# Nanobody binding to a histidine triad (HIT) family protein from Agitococcus

Target sequence: MPTIFEKIIAGQAPCHKIAETNLALAFLDIRPLSKGHTLVIPKRHSLDLLAIEQHDLFAVMDLAQQVAKRQMTVLAADGITVWQHNRKAGGQDVFHFHTHVIPRWNGKKLNRPAPLATQQELAALAQLLQF

Starting nanobody, numbered sequentially along the chain: QVQLQESGGGLVQAGGSLRLSCKASGITFSSYPTTWYRQAPGKERELVALITTKGGTLTVDSVKGRFTISRDNVQNTVYLEMNNLKPEDTAVYYCNARRPGTEISYWGQGTQVTVSS

Predicted starting complex, target first:
């Protein structure tokens, strides 16, 4: 059964794209923990860190690094949190490997619970962050 | 040659209002997502508001409901309307225009806003 991420990769579901390489895709999380919260995924389906092939893992992490640098400059973030969860017990909620790149500001807590962002907010952030 | 020039800063009492302007030459703002940043003494620069090429806007939580970004395509000018100003809004405000999908951006020189209590 394809996840929502396979549908996004195939162009069958919308997303707010930040960047795309041969092997990886970066797009905004629709329930952001902070403004600019980005997901980075391999284009080939891999379940988790235990299953992902090295080529795909390196491509995802390389793109995640570029996204983080972009967030620091463009959003003037004070820091970056990178999370990656594996299996239900590890907190994984979509069974397609994905790395969260979350910009942080001093004195600001993450949005917990994270509400659904408006399409206007996501479109504006994507236009600023895309590369 | 691209130039951005901010204006409209000054000294204002808390609760007051100012409108900042950012006028461009060498680019057309309707083709460039545009951002206001601010930097207070001794602090890191922070994002305040942005306007997209299609006119969509976003403001950060600390100024939401008080600040409004807008664009006049005829005057090639982006504005920041600042209402209900607080001492913590005191900063140099910078305008930035970014070429979409690139690392290329242009900065203004900044305009000082000082809010006294």
């Amino acid at each position: 059964m394809p996840t929502i991420f396979e549908k996004i990769i195939a162009g069958q579901a919308p997303c707010h794209k930040i960047a795309e390489t041969n092997l990886a895709l970066a797009f905004l999380d629709i329930r952001p923990l902070s403004k600019g919260h980005t997901l980075v995924i391999p284009k080939r389906h891999s379940l988790d860190l235990l299953a992902i092939e090295q080529h795909d893992l390196f491509a995802v992490m390389d793109l995640a690094q570029q996204v983080a640098k972009r967030q620091m400059t463009v959003l003037a973030a004070d820091g970056i949190t990178v999370w990656q969860h594996n299996r239900k017990a590890g907190g994984q909620d979509v069974f397609h490997f994905h790395t969260h790149v979350i910009p942080r500001w001093n004195g600001k807590k993450l949005n917990r619970p994270a509400p659904l962002a408006t399409q206007q907010e996501l479109a504006a952030l994507a236009q600023l962050l895309q590369f | 040659q691209v130039q951005l020039q901010e204006s409209g800063g000054g000294l204002v009492q808390a609760g007051g209002s100012l409108r900042l302007s950012c006028k461009a030459s060498g680019i057309t703002f309707s083709s460039y997502p545009t951002t206001w940043y601010r930097q207070a003494p001794g602090k890191e620069r922070e994002l305040v508001a942005l306007i997209t090429t299609k006119g969509g806007t976003l403001t950060v939580d600390s100024v939401k409901g008080r600040f409004t970004i807008s664009r006049d395509n005829v005057q090639n000018t982006v504005y920041l309307e600042m209402n209900n100003l607080k001492p913590e809004d005191t900063a140099v405000y910078y305008c930035n225009a970014r070429r979409p999908g690139t690392e290329i951006s242009y900065w203004g020189q900044g305009t000082q806003v000082t809010v006294s209590s």

Every structure and binding outcome described here was computed, not measured.

## 1. Positions 52 and 102

Asparagine in place of the nanobody's Thr52, with valine in place of Thr102, was predicted to impair binding severely. In CDR2, Thr52 had packed against target Ala124 and Gln127, while the backbone of Thr102 in CDR3 had hydrogen-bonded to target Arg70. The variant had no reliable bound structure, leaving the responsible swap unclear.

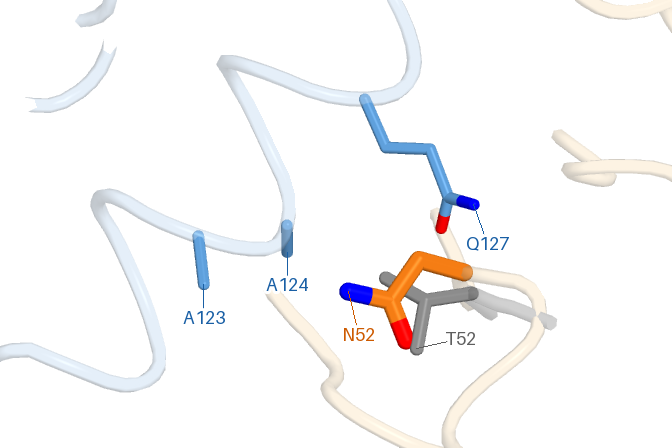
Asparagine in place of Thr52 near Ala124 and Gln127, with the old side chain gray, the new one orange and target residues blue. Each close-up shows one of several predicted models, with close polar atoms joined by dashes; the text counts only contacts that most of the models share.

## 2. Positions 50 and 98

Glutamate in place of Leu50 and methionine in place of Arg98 brought a large predicted loss. Leu50 (CDR2) had rested on target Ala124 and Leu128, and Arg98 (CDR3) on target Val74. A charge against that nonpolar surface was probably costly, but the paired swaps and an uncertain binding geometry prevented a firm explanation.

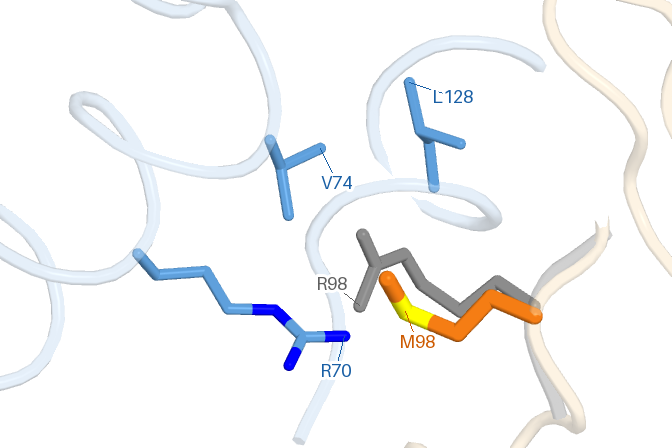
Methionine in place of Arg98 near target Arg70 and Val74, with the variant overlaid on the earlier pose.

## 3. Positions 52 and 53

With arginine in place of Thr52 and asparagine in place of Thr53, computed binding went down sharply. Thr53 had packed on target Gln127 and made two hydrogen bonds to it, one involving backbone. No dependable complex emerged, perhaps because this close CDR2 fit could not accommodate the new shapes.

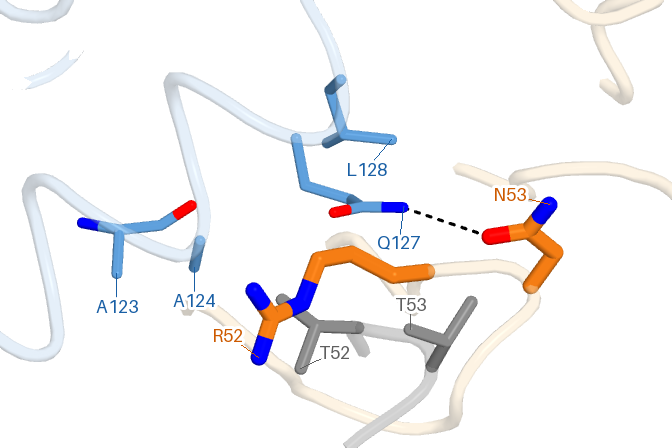
Arginine in place of Thr52 and asparagine in place of Thr53, near target Ala124 and Gln127.

## 4. Position 58

Glutamate in place of Leu58 in CDR2 was predicted to be damaging. Leucine had packed against target Lys35, Glu121 and Leu125. Glutamate reached Ala124 and hydrogen-bonded to the Glu121 backbone, but gave up Lys35 and Leu125 and put two negative charges together. Framework Asp61 also lost its salt bridge to target Lys35. Repulsion and lost packing likely outweighed the new bond.

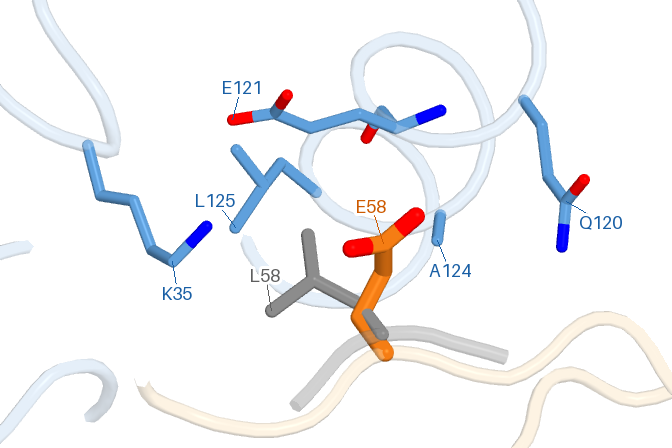
Glutamate in place of Leu58, near target Lys35, Glu121 and Leu125.

## 5. Positions 56, 100 and 101

Glutamine in place of Gly56, valine in place of Pro100 and asparagine in place of Gly101 together gave a predicted gain. The old residues had only grazed the target. Now Gln56 (CDR2) packed on target Gln120, Val100 and Asn101 (CDR3) packed on target Gln130, and Asn101 hydrogen-bonded to it. The nanobody's Thr35 also settled against target Leu128. Broader contact probably helped, although no single swap could be credited. This became the best design so far.

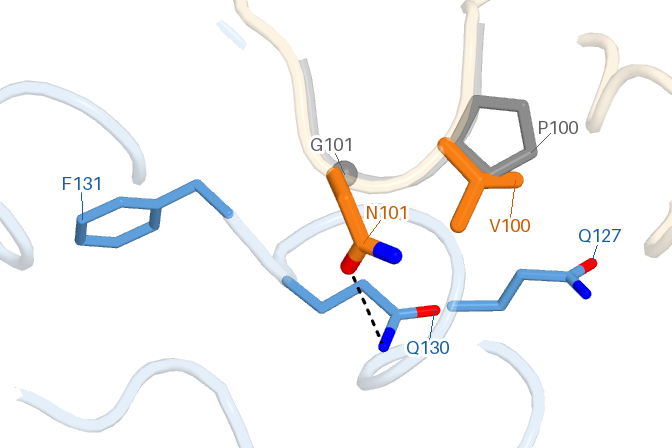
Valine in place of Pro100 and asparagine in place of Gly101, near target Gln127, Gln130 and Phe131.

## 6. Positions 101 and 103

Computed binding went up with glycine in place of Asn101 and aspartate in place of Glu103. Glycine gave up the hydrogen bond and packing with target Gln130, so these were evidently dispensable. The shorter aspartate kept the salt bridge to target Arg70, and Val100 gained packing on target Gln127. CDR3 may have seated better as a whole. Both swaps were carried forward.

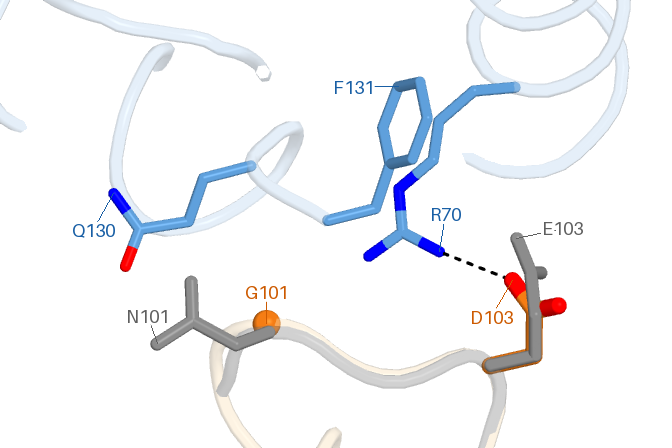
Glycine in place of Asn101 and aspartate in place of Glu103, near target Arg70, Gln130 and Phe131.

## 7. Position 52

Valine in place of Thr52 was predicted to impair binding relative to the best design so far. Both residues packed on target Ala124 and Gln127, so the contacts did not explain the loss. Because the two are nearly identical in shape, threonine's hydroxyl may have mattered, perhaps by supporting the loop.

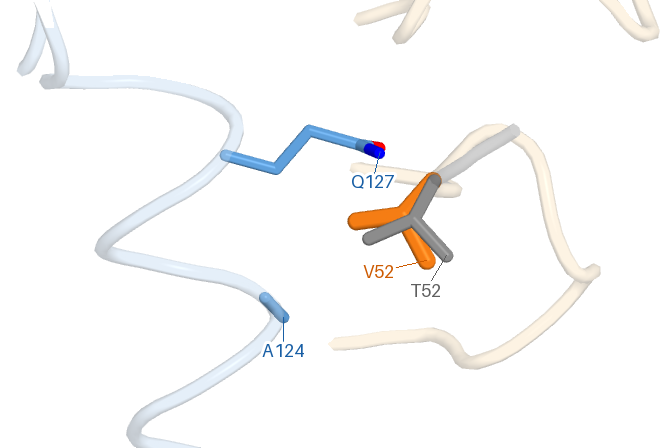
Valine in place of Thr52, beside target Ala124 and Gln127.

## 8. Position 35

Isoleucine in place of Thr35 in CDR1 was predicted to be advantageous. Threonine had only brushed target Leu128 in the best design so far, whereas isoleucine packed against it. The nanobody's Pro33 joined that contact, although Leu50 left target Ala124. The larger, nonpolar side chain probably buried Leu128 more fully, and the swap was kept.

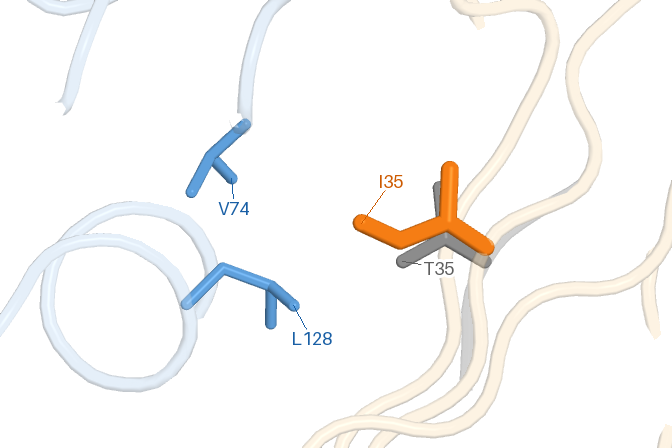
Isoleucine in place of Thr35, near target Val74 and Leu128.

## 9. Positions 35 and 56

Threonine in place of Ile35 and glycine in place of Gln56 produced a predicted loss. These returns to the starting residues removed packing on target Leu128 and Gln120, respectively. Pro33 also left Leu128, while Leu50 regained target Ala124. Undoing the isoleucine could have accounted for the decline, so Gln56's contribution remained uncertain.

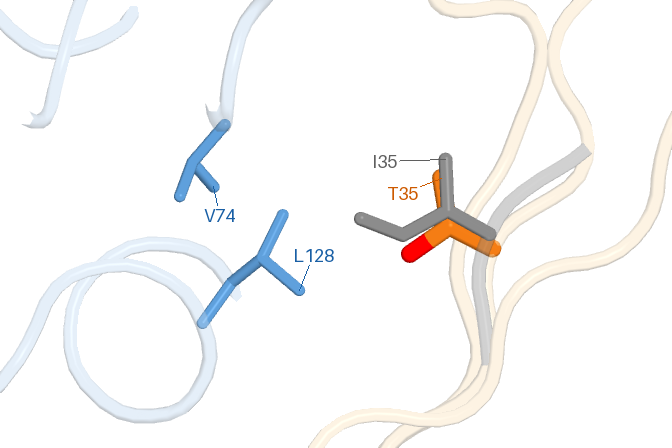
Threonine in place of Ile35, near target Val74 and Leu128.

## 10. Position 101

Alanine in place of Gly101 was predicted to be tolerated, with binding about level. Its methyl group turned glancing contact with target Gln130 and Phe131 into packing, which apparently added little. The best design so far retained glycine.

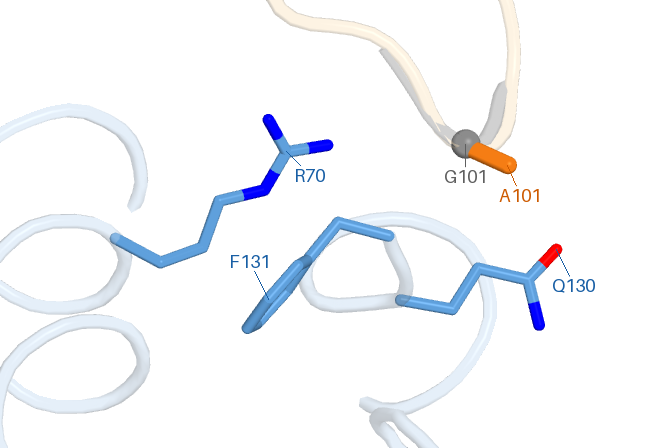
Alanine in place of Gly101, near target Arg70, Gln130 and Phe131.

## 11. Position 98

Computed binding dropped steeply with tyrosine in place of Arg98. Tyrosine still packed on target Val74 and removed a positive charge near target Arg70, so the contacts offered no explanation. Arginine's long, flexible chain may have suited the site better, despite the apparent repulsion.

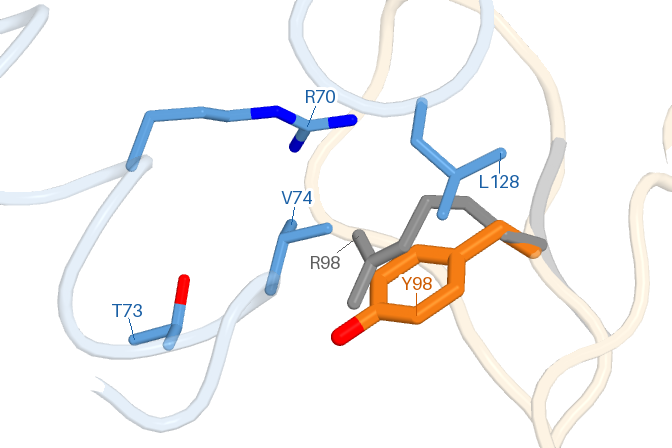
Tyrosine in place of Arg98, near target Arg70, Val74 and Leu128.

## 12. Positions 50 and 103

Tyrosine in place of Leu50, combined with serine in place of Asp103, was predicted to be damaging. The ring reached target Ala124 and Leu125 as well as Leu128, while serine reduced the Arg70 salt bridge to a hydrogen bond. Gln56 traded packing on target Gln120 for a bond to its backbone, and Pro33 and Tyr37 lost packing on target Leu128 and Ala76, respectively. Either displacement by the ring or the missing charge could have been responsible.

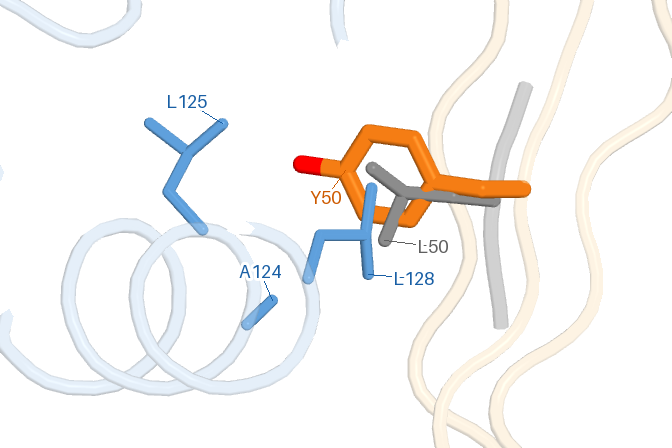
Tyrosine in place of Leu50, near target Ala124, Leu125 and Leu128.

## 13. Positions 35 and 101

A large predicted loss followed from tyrosine in place of Ile35 and serine in place of Gly101. The variant could not be placed confidently on the target. Since position 101 had accepted alanine, crowding of target Leu128 by the tyrosine seemed the likelier cause, though it was not tested alone.

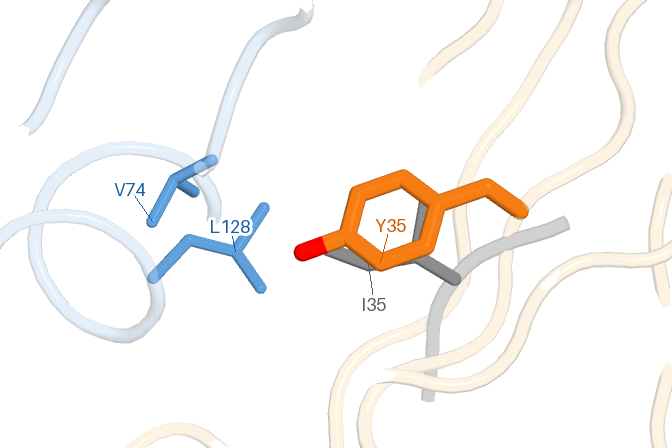
Tyrosine in place of Ile35, near target Val74 and Leu128.

## 14. Position 35

Proline in place of Ile35 was predicted to impair binding. It still packed on target Leu128, and Leu50 regained Ala124, but Pro33, Tyr37 and Leu58 lost their respective packing on target Leu128, Ala76 and Lys35. Proline's constrained backbone may have shifted the binding face, suggesting that shape mattered alongside nonpolar character.

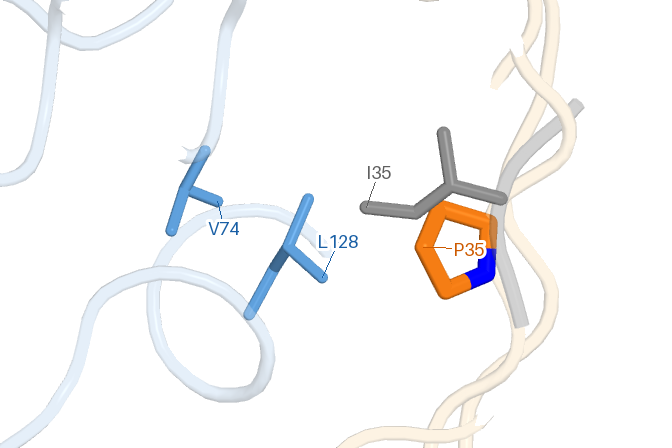
Proline in place of Ile35, near target Val74 and Leu128.

## 15. Positions 53 and 58

Histidine in place of Thr53 and serine in place of Leu58 sent computed binding far down, with no credible bound arrangement. Histidine may have disturbed the hydrogen bonds to target Gln127, and serine was probably too small to cover target Lys35, Glu121 and Leu125. Their effects could not be separated.

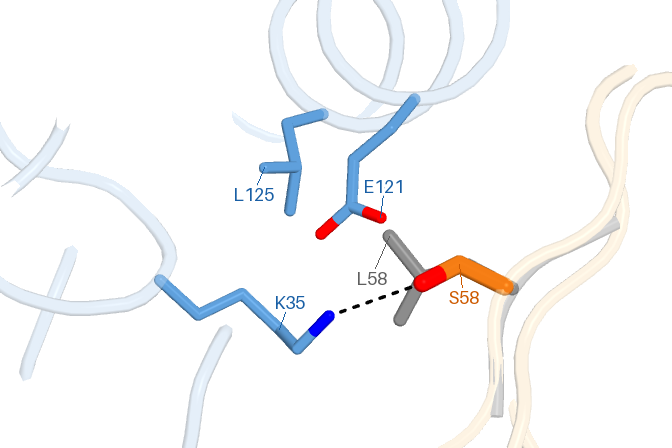
Serine in place of Leu58, near target Lys35, Glu121 and Leu125.

## 16. Positions 35, 56 and 100

Threonine in place of Ile35, asparagine in place of Gln56 and proline in place of Val100 were together predicted to be highly damaging. Packing on target Leu128, Gln120 and Gln130 faded to marginal contact, and position 100 left Gln127. Pro33 again lost Leu128 as Leu50 regained Ala124. The decline exceeded that of variant 9, hinting that Val100 mattered, although position 56 also differed.

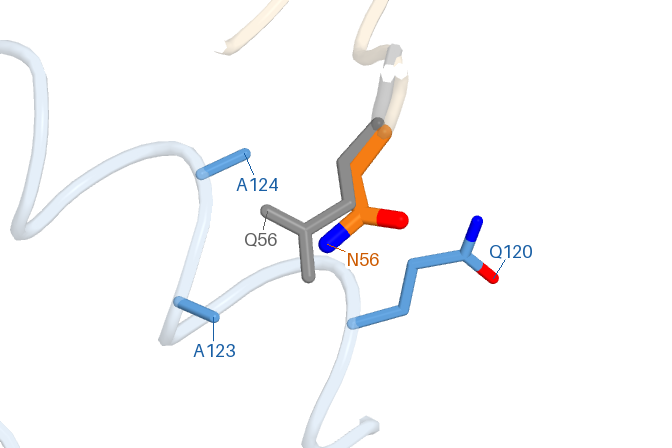
Asparagine in place of Gln56, near target Gln120, Ala123 and Ala124.

## 17. Positions 35 and 52

Asparagine in place of Ile35 with histidine in place of Thr52 gave a large predicted loss. The way this variant bound remained unresolved. A polar amide probably suited target Leu128 poorly, and histidine may have been too bulky beside target Ala124 and Gln127.

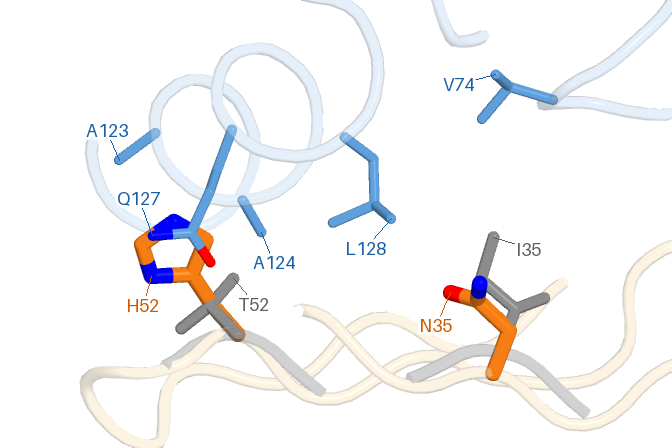
Asparagine in place of Ile35 and histidine in place of Thr52 near target Ala124, Gln127 and Leu128, overlaid on the earlier pose.

## The final design and what this target wants

Variant 8 was the best overall, with a confidently modelled interface and a large predicted gain over the start. It carried isoleucine in place of Thr35, glutamine in place of Gly56, valine in place of Pro100 and aspartate in place of Glu103.

Final sequence: QVQLQESGGGLVQAGGSLRLSCKASGITFSSYPTIWYRQAPGKERELVALITTKGQTLTVDSVKGRFTISRDNVQNTVYLEMNNLKPEDTAVYYCNARRVGTDISYWGQGTQVTVSS

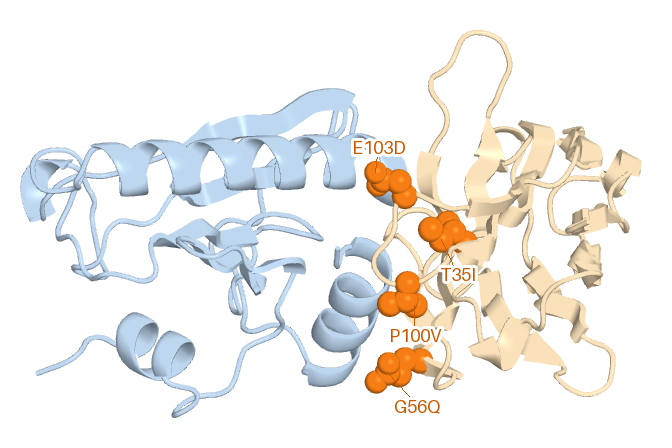
The final complex, with the target pale blue, the nanobody pale orange and side chains differing from the start as orange spheres.

The predictions favored nonpolar cover for the target's helical face: Pro33, Ile35 and Leu50 around target Leu128, and Leu58 against target Leu125. Isoleucine at 35 was the only gain isolated to one swap. At target Gln127, they favored small, hydroxyl-bearing Thr52 and Thr53. Gln56 and Val100 extended the packing to target Gln120 and Gln130, though neither was tested alone, and glycine or alanine sufficed at 101.

Near target Arg70, the favored arrangement combined an acidic residue at 103, the Thr102 backbone hydrogen bond and Arg98 packed on target Val74. The unvaried framework also took part, with Tyr37 hydrogen-bonding to the target's Val74 backbone, Leu47 packing on target Leu75 and Asp61 finally pairing with target Lys108.

The predictions argued against an acid at 58, proline at 35, tyrosine at 98 and replacing Thr52. Less certainly, because they came in combinations, they disfavored aromatic rings or strongly polar side chains at 35 and 50, and replacing Thr53.